The site on this Skp1-related protein from Steinernema posed a familiar chemical problem. Its largely helical surface mixed aliphatic and aromatic side chains with polar ones, so a binder had to cover greasy patches without stranding hydrogen-bonding groups. The binder was a nanobody, numbered here sequentially rather than by an antibody scheme.

Target: MDTEMAPEPEVFHTLTSKEGDEFQISAKALRQSIMLSTMLDDLNGDDDSKPATIPVDSISSEYLKKIVDWCEHHKEDAKPEKEPDMPNGVRPPPPKFDIPEWDKAYLTVDETDMYYLLIGVNFLEIPWLYRYLLKMVYCFS

Starting nanobody: QVQLVESGGGLVQAGGSLRLSCAASGSIFSRNPTGWYRQAPGKQRELVAAILTDGFIPYADSVKGRFTLSRDNAKNTVYLQMNSLKPEDTAVYYCNVQDGREYWGQGTQVTVSS

Modelled complex:
Amino acid sequence: MDTEMAPEPEVFHTLTSKEGDEFQISAKALRQSIMLSTMLDDLNGDDDSKPATIPVDSISSEYLKKIVDWCEHHKEDAKPEKEPDMPNGVRPPPPKFDIPEWDKAYLTVDETDMYYLLIGVNFLEIPWLYRYLLKMVYCFS
Amino acid sequence: QVQLVESGGGLVQAGGSLRLSCAASGSIFSRNPTGWYRQAPGKQRELVAAILTDGFIPYADSVKGRFTLSRDNAKNTVYLQMNSLKPEDTAVYYCNVQDGREYWGQGTQVTVSS
Repeated sequence: MDTEMAPEPEVFHTLTSKEGDEFQISAKALRQSIMLSTMLDDLNGDDDSKPATIPVDSISSEYLKKIVDWCEHHKEDAKPEKEPDMPNGVRPPPPKFDIPEWDKAYLTVDETDMYYLLIGVNFLEIPWLYRYLLKMVYCFS
Repeated sequence: QVQLVESGGGLVQAGGSLRLSCAASGSIFSRNPTGWYRQAPGKQRELVAAILTDGFIPYADSVKGRFTLSRDNAKNTVYLQMNSLKPEDTAVYYCNVQDGREYWGQGTQVTVSS
């Protein structure tokens, strides 16, 4: 008969915002951000299980909290892969996907909030959130 | 280590123009998000404009139509062309880039007199 293994302890990391506020993010959720993964790996070397504090000085507490919430909701999604760069100001073609219902509710924000989220998410390299935000900017603004 | 050097700030009369530059020590801008931020006395640092990895350039509402962000990858330099300057644009302007870490320049003062 099958024997269930005890779940491994979940590792959490700390992100600090522009204002110096601290936000906890699970290791799985953090991996939805290519930039945070890179920053964590740079800080921890080869020790993926060591809790770290990662400064995110360009993103205010309001938007960093919102981004962390997205990453936690989507933490079981496939890890993102770095997309090929598009040189010098070229915009990607409009995406061909539907925004999930949870994400539609998540993105029900005013234009100013959407603008700051878009910039923060681009800095953090969270590809699916970026695609959802960009579609909202082009199709619904 | 990446070094960012801002230049082009100064004193200008309202209605005037300035062009800020941010030069990097290496080929960092071609694949990384880059932004200009500003901080006025007693205020929090705010985003002015950013060029995103796909080339989209969001601007703060207060500067739309007056400021233009551009990038010259051959020179590893980003520019902020500031036209129709107003006294409320007075601030220290910082450039920022992310390439595995967050990097900030030292800032350049822009002062707009009425």

Every statement about binding rests on computed structures, and nothing was measured. Each trial was compared with the parent sequence, meaning the best design up to that point.

## Trial 1: A50L

The binder's Ala50, in CDR2, rested against target Ile119. All told, the A50L variant was predicted to bind more weakly, and it was dropped. No reliable pose emerged, perhaps because leucine needed more room than this spot offered.

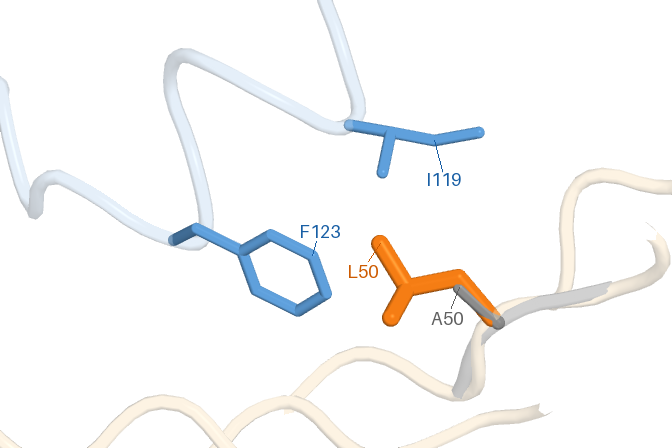
A50L overlaid on the parent pose near target Ile119 and Phe123, with the old side chain gray, the new one orange and target residues blue. Throughout, dashed lines are the polar contacts of just the one model drawn; some don't hold up in repeat predictions, and the text doesn't count them.

## Trial 2: F56M/P58N

In CDR2, Phe56 touched target Leu118, and Pro58 touched target Tyr115 and Ile119. Once F56M/P58N was in the sequence, predicted affinity was lower, so the parent stayed. The variant could not be placed confidently. An amide may have suited this greasy patch poorly, but the two mutations were not separated.

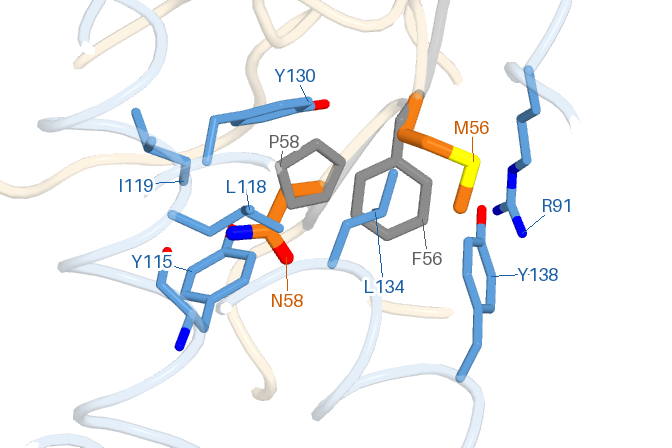
F56M/P58N overlaid on the parent pose near target Tyr115, Leu118 and Ile119.

## Trial 3: Y59W

The binder's Tyr59, also in CDR2, only grazed target Tyr115. Incorporating Y59W was expected to reduce affinity, and it was not kept. The model gave no dependable pose, and so faint an original contact did little to explain the loss.

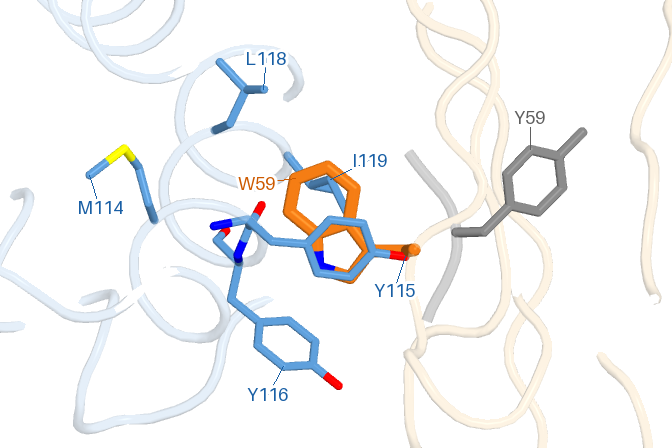
Y59W overlaid on the parent pose near target Tyr115 and Tyr116.

## Trial 4: T53S

Thr53 in CDR2 hydrogen-bonded to target Asn122 through both backbone and side chain. T53S probably improved binding, by a large computed margin, and it entered the parent sequence. Serine made the same bonds, so the contacts did not explain the gain. Losing the methyl group may have let the loop settle more comfortably.

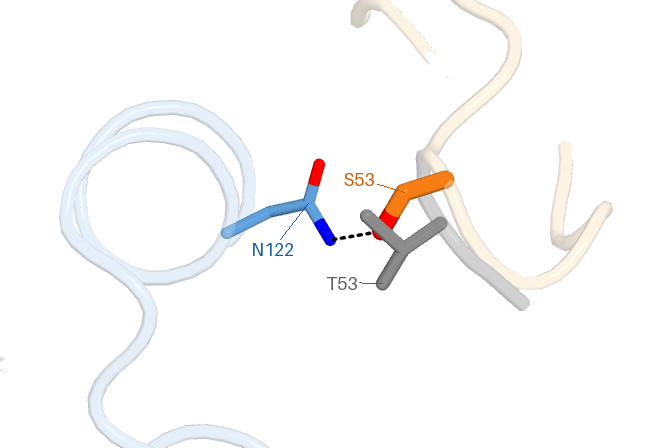
T53S beside target Asn122.

## Trial 5: L52A/G100Q

Leu52 in CDR2 nestled among target Leu118, Ile119, Asn122 and Tyr130, while Gly100 in CDR3 brushed target Met39 and Phe123. When L52A/G100Q was applied, modelled binding weakened sharply, and the pair was discarded. No convincing pose remained. Alanine plausibly left a cavity, though the glutamine could also have contributed.

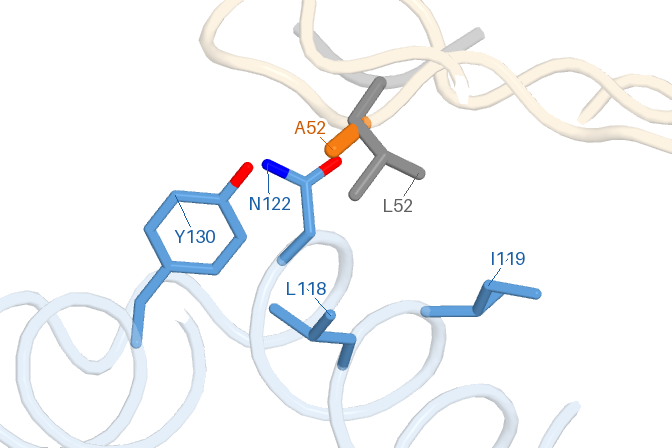
L52A overlaid on the parent pose among target Leu118, Ile119, Asn122 and Tyr130.

## Trial 6: P58L/Q98P

The binder's Pro58 now lay against target Tyr115, and Gln98 in CDR3 against target Ser58 and Phe123. Relative to the parent sequence, predicted binding improved with P58L/Q98P, and both mutations were carried forward.

Leu58 reached target Tyr115, Leu118 and Ile119, while Pro98 kept the Phe123 contact. The pose shifted, bringing binder Pro33, Tyr37 and Leu47 against target Ile119, Tyr116 and Tyr115, respectively, and taking binder Phe56 off Leu118. Broader hydrophobic coverage was a likely reason, though neither mutation could be credited alone.

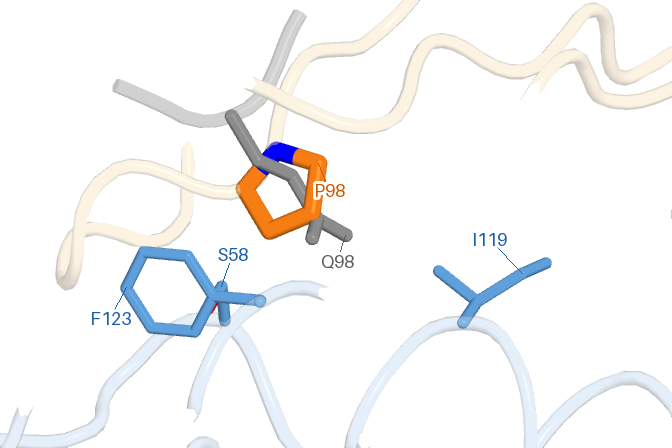
Q98P beside target Ser58, Ile119 and Phe123.

## Trial 7: D99G/G100L

In CDR3, Asp99 skimmed target Ser58 and Phe123, and Gly100 shared a backbone hydrogen bond with target Asp57. All told, the D99G/G100L variant was predicted to bind more strongly, and it became the parent.

Leu100 kept that bond and added packing against target Met35, Met39 and Val56, while the Gly99 backbone bonded to target Ser58. Binder Pro98 picked up target Ile119 as Pro33 lost it, and binder Glu102 traded target Lys18 for Ser58. The pair may have worked together, glycine letting the loop bend while leucine covered a greasy patch.

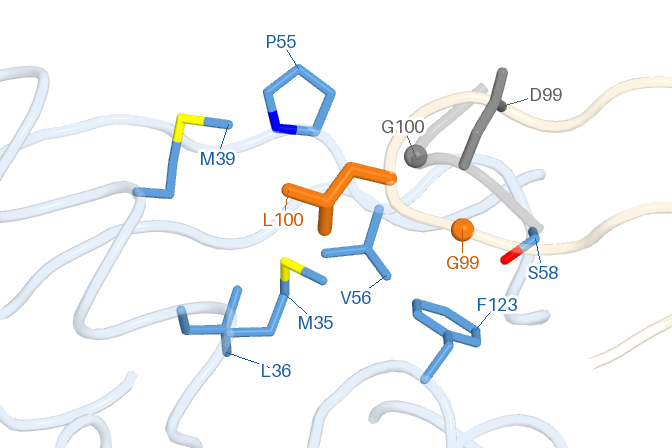
D99G/G100L near target Met35, Met39, Val56 and Ser58.

## Trial 8: P98S

The binder's Pro98 sat against target Ile119 and Phe123. Once P98S was in the sequence, computed affinity fell, so proline stayed. Serine made only glancing contacts. Binder Leu100 left target Met35 and Val56 for Phe123, Pro33 regained Ile119, and Glu102 formed a salt bridge with target Lys18. A small polar residue probably covered this hydrophobic spot less well.

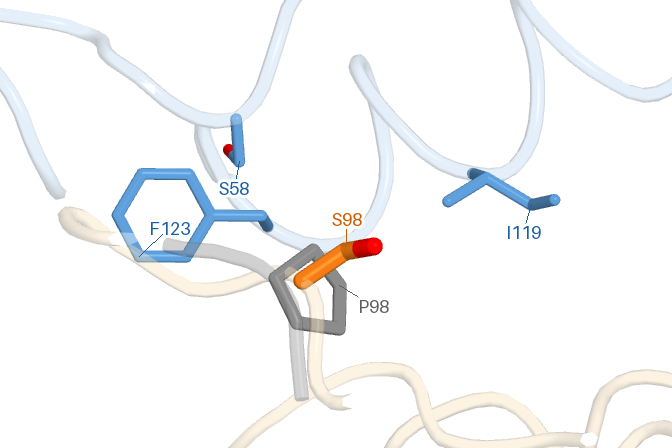
P98S beside target Ser58, Ile119 and Phe123.

## Trial 9: L52Y/L100V

The binder's Leu52 touched target Ile119, Asn122 and Tyr130. Its Leu100 touched target Met35, Met39 and Val56 and bonded to the Asp57 backbone. Incorporating L52Y/L100V was expected to reduce affinity greatly, and the parent was retained. With no trustworthy pose, either a crowded tyrosine or a valine too short for its patch could have been responsible.

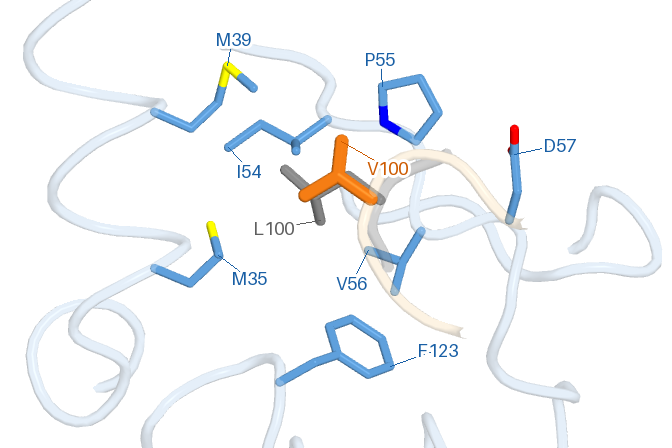
L100V overlaid on the parent pose near target Met35, Met39 and Val56.

## Trial 10: F56V/P98L

By now binder Phe56 lay on target Leu134, Val137 and Tyr138, with Pro98 still on Ile119 and Phe123. F56V/P98L probably made little difference to binding, and the parent stayed.

Val56 retained only target Leu134, and Leu98 touched target Ser58 and Ile119. Binder Leu100 lost Met35, Val56 and its Asp57 bond on the target, while the Pro33 contact and Glu102 salt bridge from trial 8 returned. Both positions may have tolerated other nonpolar residues, or gains and losses may have cancelled.

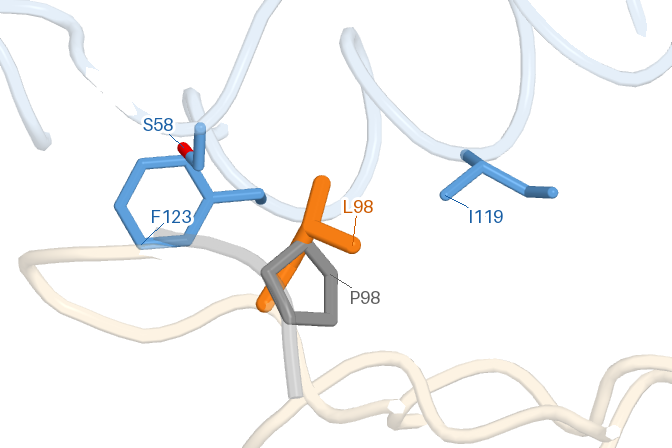
P98L beside target Ser58, Ile119 and Phe123.

## Trial 11: L52Q

The binder's Leu52 was seated between target Ile119, Asn122 and Tyr130. When L52Q was applied, modelled binding weakened drastically, and leucine was kept. No reliable pose was found. Glutamine is similar in size, so the cost of burying its polar amide was a likely cause.

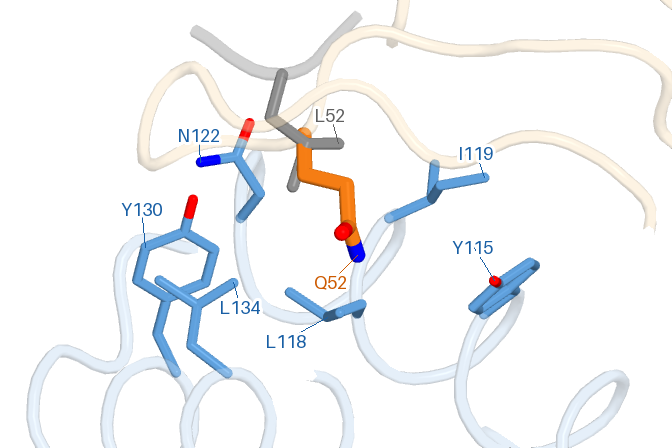
L52Q overlaid on the parent pose near target Ile119, Asn122 and Tyr130.

## Trial 12: L52Y/Y59L

Binder Leu52 had those same neighbours, and the backbone of binder Tyr59 hydrogen-bonded to target Tyr115. Relative to the parent sequence, predicted binding deteriorated badly with L52Y/Y59L, which was set aside. The complex could not be modelled confidently. Sharing L52Y with trial 9 cast suspicion on the bulky ring without isolating it.

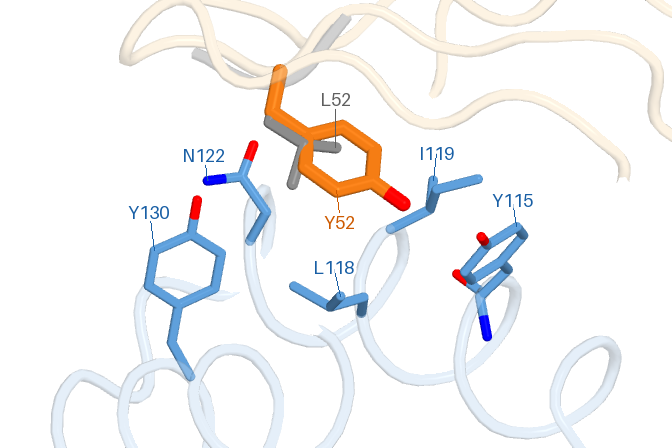
L52Y overlaid on the parent pose near target Ile119, Asn122 and Tyr130.

## Trial 13: D54S/Y59F

Asp54 in CDR2 leaned on target Tyr130 and hydrogen-bonded to it, while Tyr59 made its backbone bond to target Tyr115. All told, the D54S/Y59F variant was predicted to bind far more weakly and was dropped. It had no dependable pose. Phenylalanine could in principle keep a backbone bond, which pointed tentatively to the lost carboxylate.

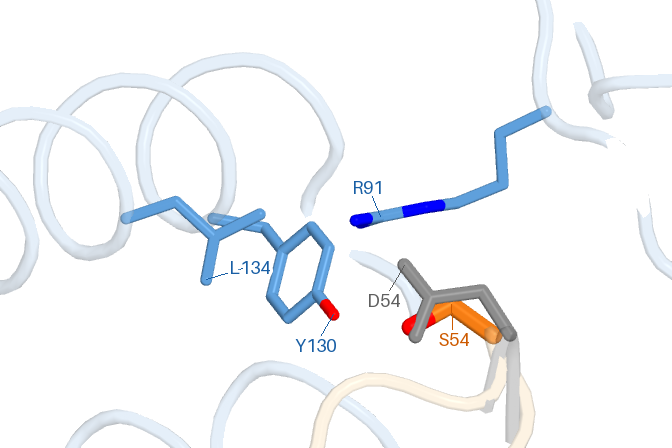
D54S overlaid on the parent pose near target Arg91, Tyr130 and Leu134.

## Trial 14: D54W/P98Q

The binder's Asp54 engaged target Tyr130, and its Pro98 covered target Ile119 and Phe123. Once D54W/P98Q was in the sequence, expected affinity was much lower, so the parent stood.

The nanobody adopted a different pose, with Trp54 against target Glu111, Val137 and Ser141, and Gln98 touching target Ile119 and bonding to Tyr130. These contacts apparently could not replace the old arrangement, and either mutation might have upset it.

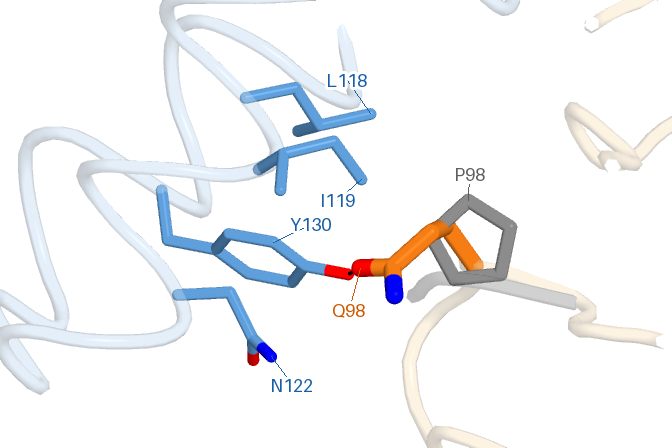
P98Q near target Ile119, Asn122 and Tyr130, with the old binder overlaid on the new pose.

## Trial 15: L52I

The parent's Leu52 contacted target Ile119, Asn122 and Tyr130. Incorporating L52I was predicted to reduce affinity steeply, and it was not adopted. The pose shifted, and Ile52 touched target Tyr115, Leu118 and Asn122, losing Ile119 and Tyr130. Since the two residues are isomers, shape evidently mattered here as well as hydrophobicity.

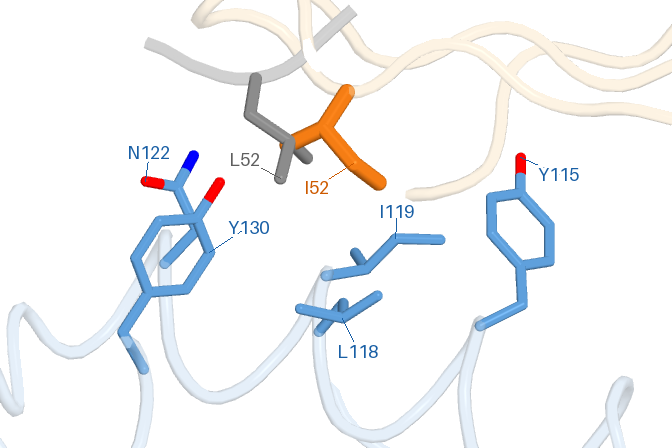
L52I among target Tyr115, Leu118, Ile119, Asn122 and Tyr130.

## Trial 16: L58P/Y59K

The binder's Leu58 spanned target Tyr115, Leu118 and Ile119, next to Tyr59 and its backbone bond to Tyr115. L58P/Y59K probably impaired binding severely, and the parent was unchanged. No confident placement emerged. Restoring proline presumably gave up packing, but the lysine may also have hurt.

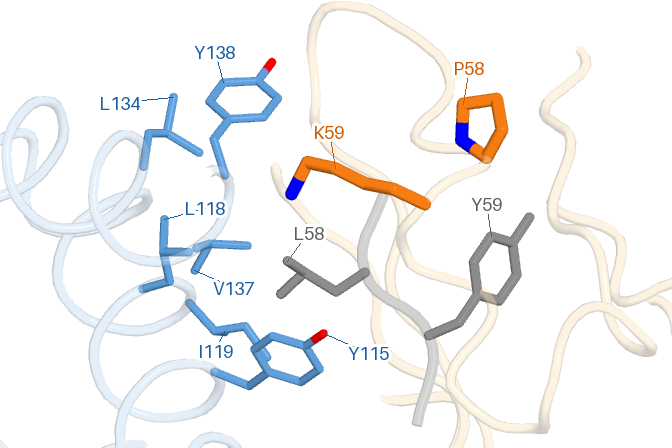
L58P/Y59K overlaid on the parent pose near target Tyr115, Leu118 and Ile119.

## The resulting design

The best design came from trial 7 and carried T53S/P58L/Q98P/D99G/G100L. It had a confidently modelled interface and was predicted to bind far better than the starting nanobody.

Final sequence: QVQLVESGGGLVQAGGSLRLSCAASGSIFSRNPTGWYRQAPGKQRELVAAILSDGFILYADSVKGRFTLSRDNAKNTVYLQMNSLKPEDTAVYYCNVPGLREYWGQGTQVTVSS

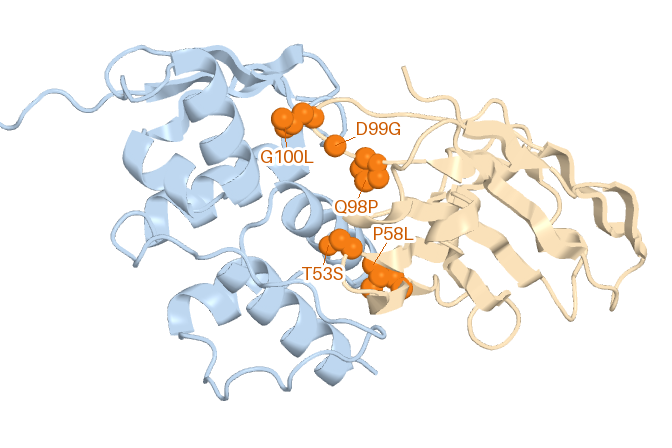
The whole final complex, with the target pale blue, the binder pale orange and side chains that differ from the start as orange spheres.

## What this target wants

The predictions favored nonpolar coverage of the target helix bearing Tyr115, Tyr116, Leu118, Ile119 and Phe123. The binder supplied it through leucine at 52 and 58, a small alanine at 50, proline at 98, and framework Tyr37 and Leu47. Leu100, paired with Gly99, extended the packing to target Met35, Met39 and Val56. Position 56 appeared more forgiving, at least with valine there and leucine at 98.

Among polar contacts, the models favored serine at binder position 53 facing target Asn122 and aspartate at 54 facing target Tyr130, although Asp54 was never changed alone. Backbone bonds from binder positions 99 and 100 held the target loop at Ser58 and Asp57.

Above all, the predictions argued against replacing binder Leu52, even with isoleucine. They also disfavored a bulkier residue at 50 and serine at 98. Tyr59 looked best left alone, though only its tryptophan substitution was tested in isolation.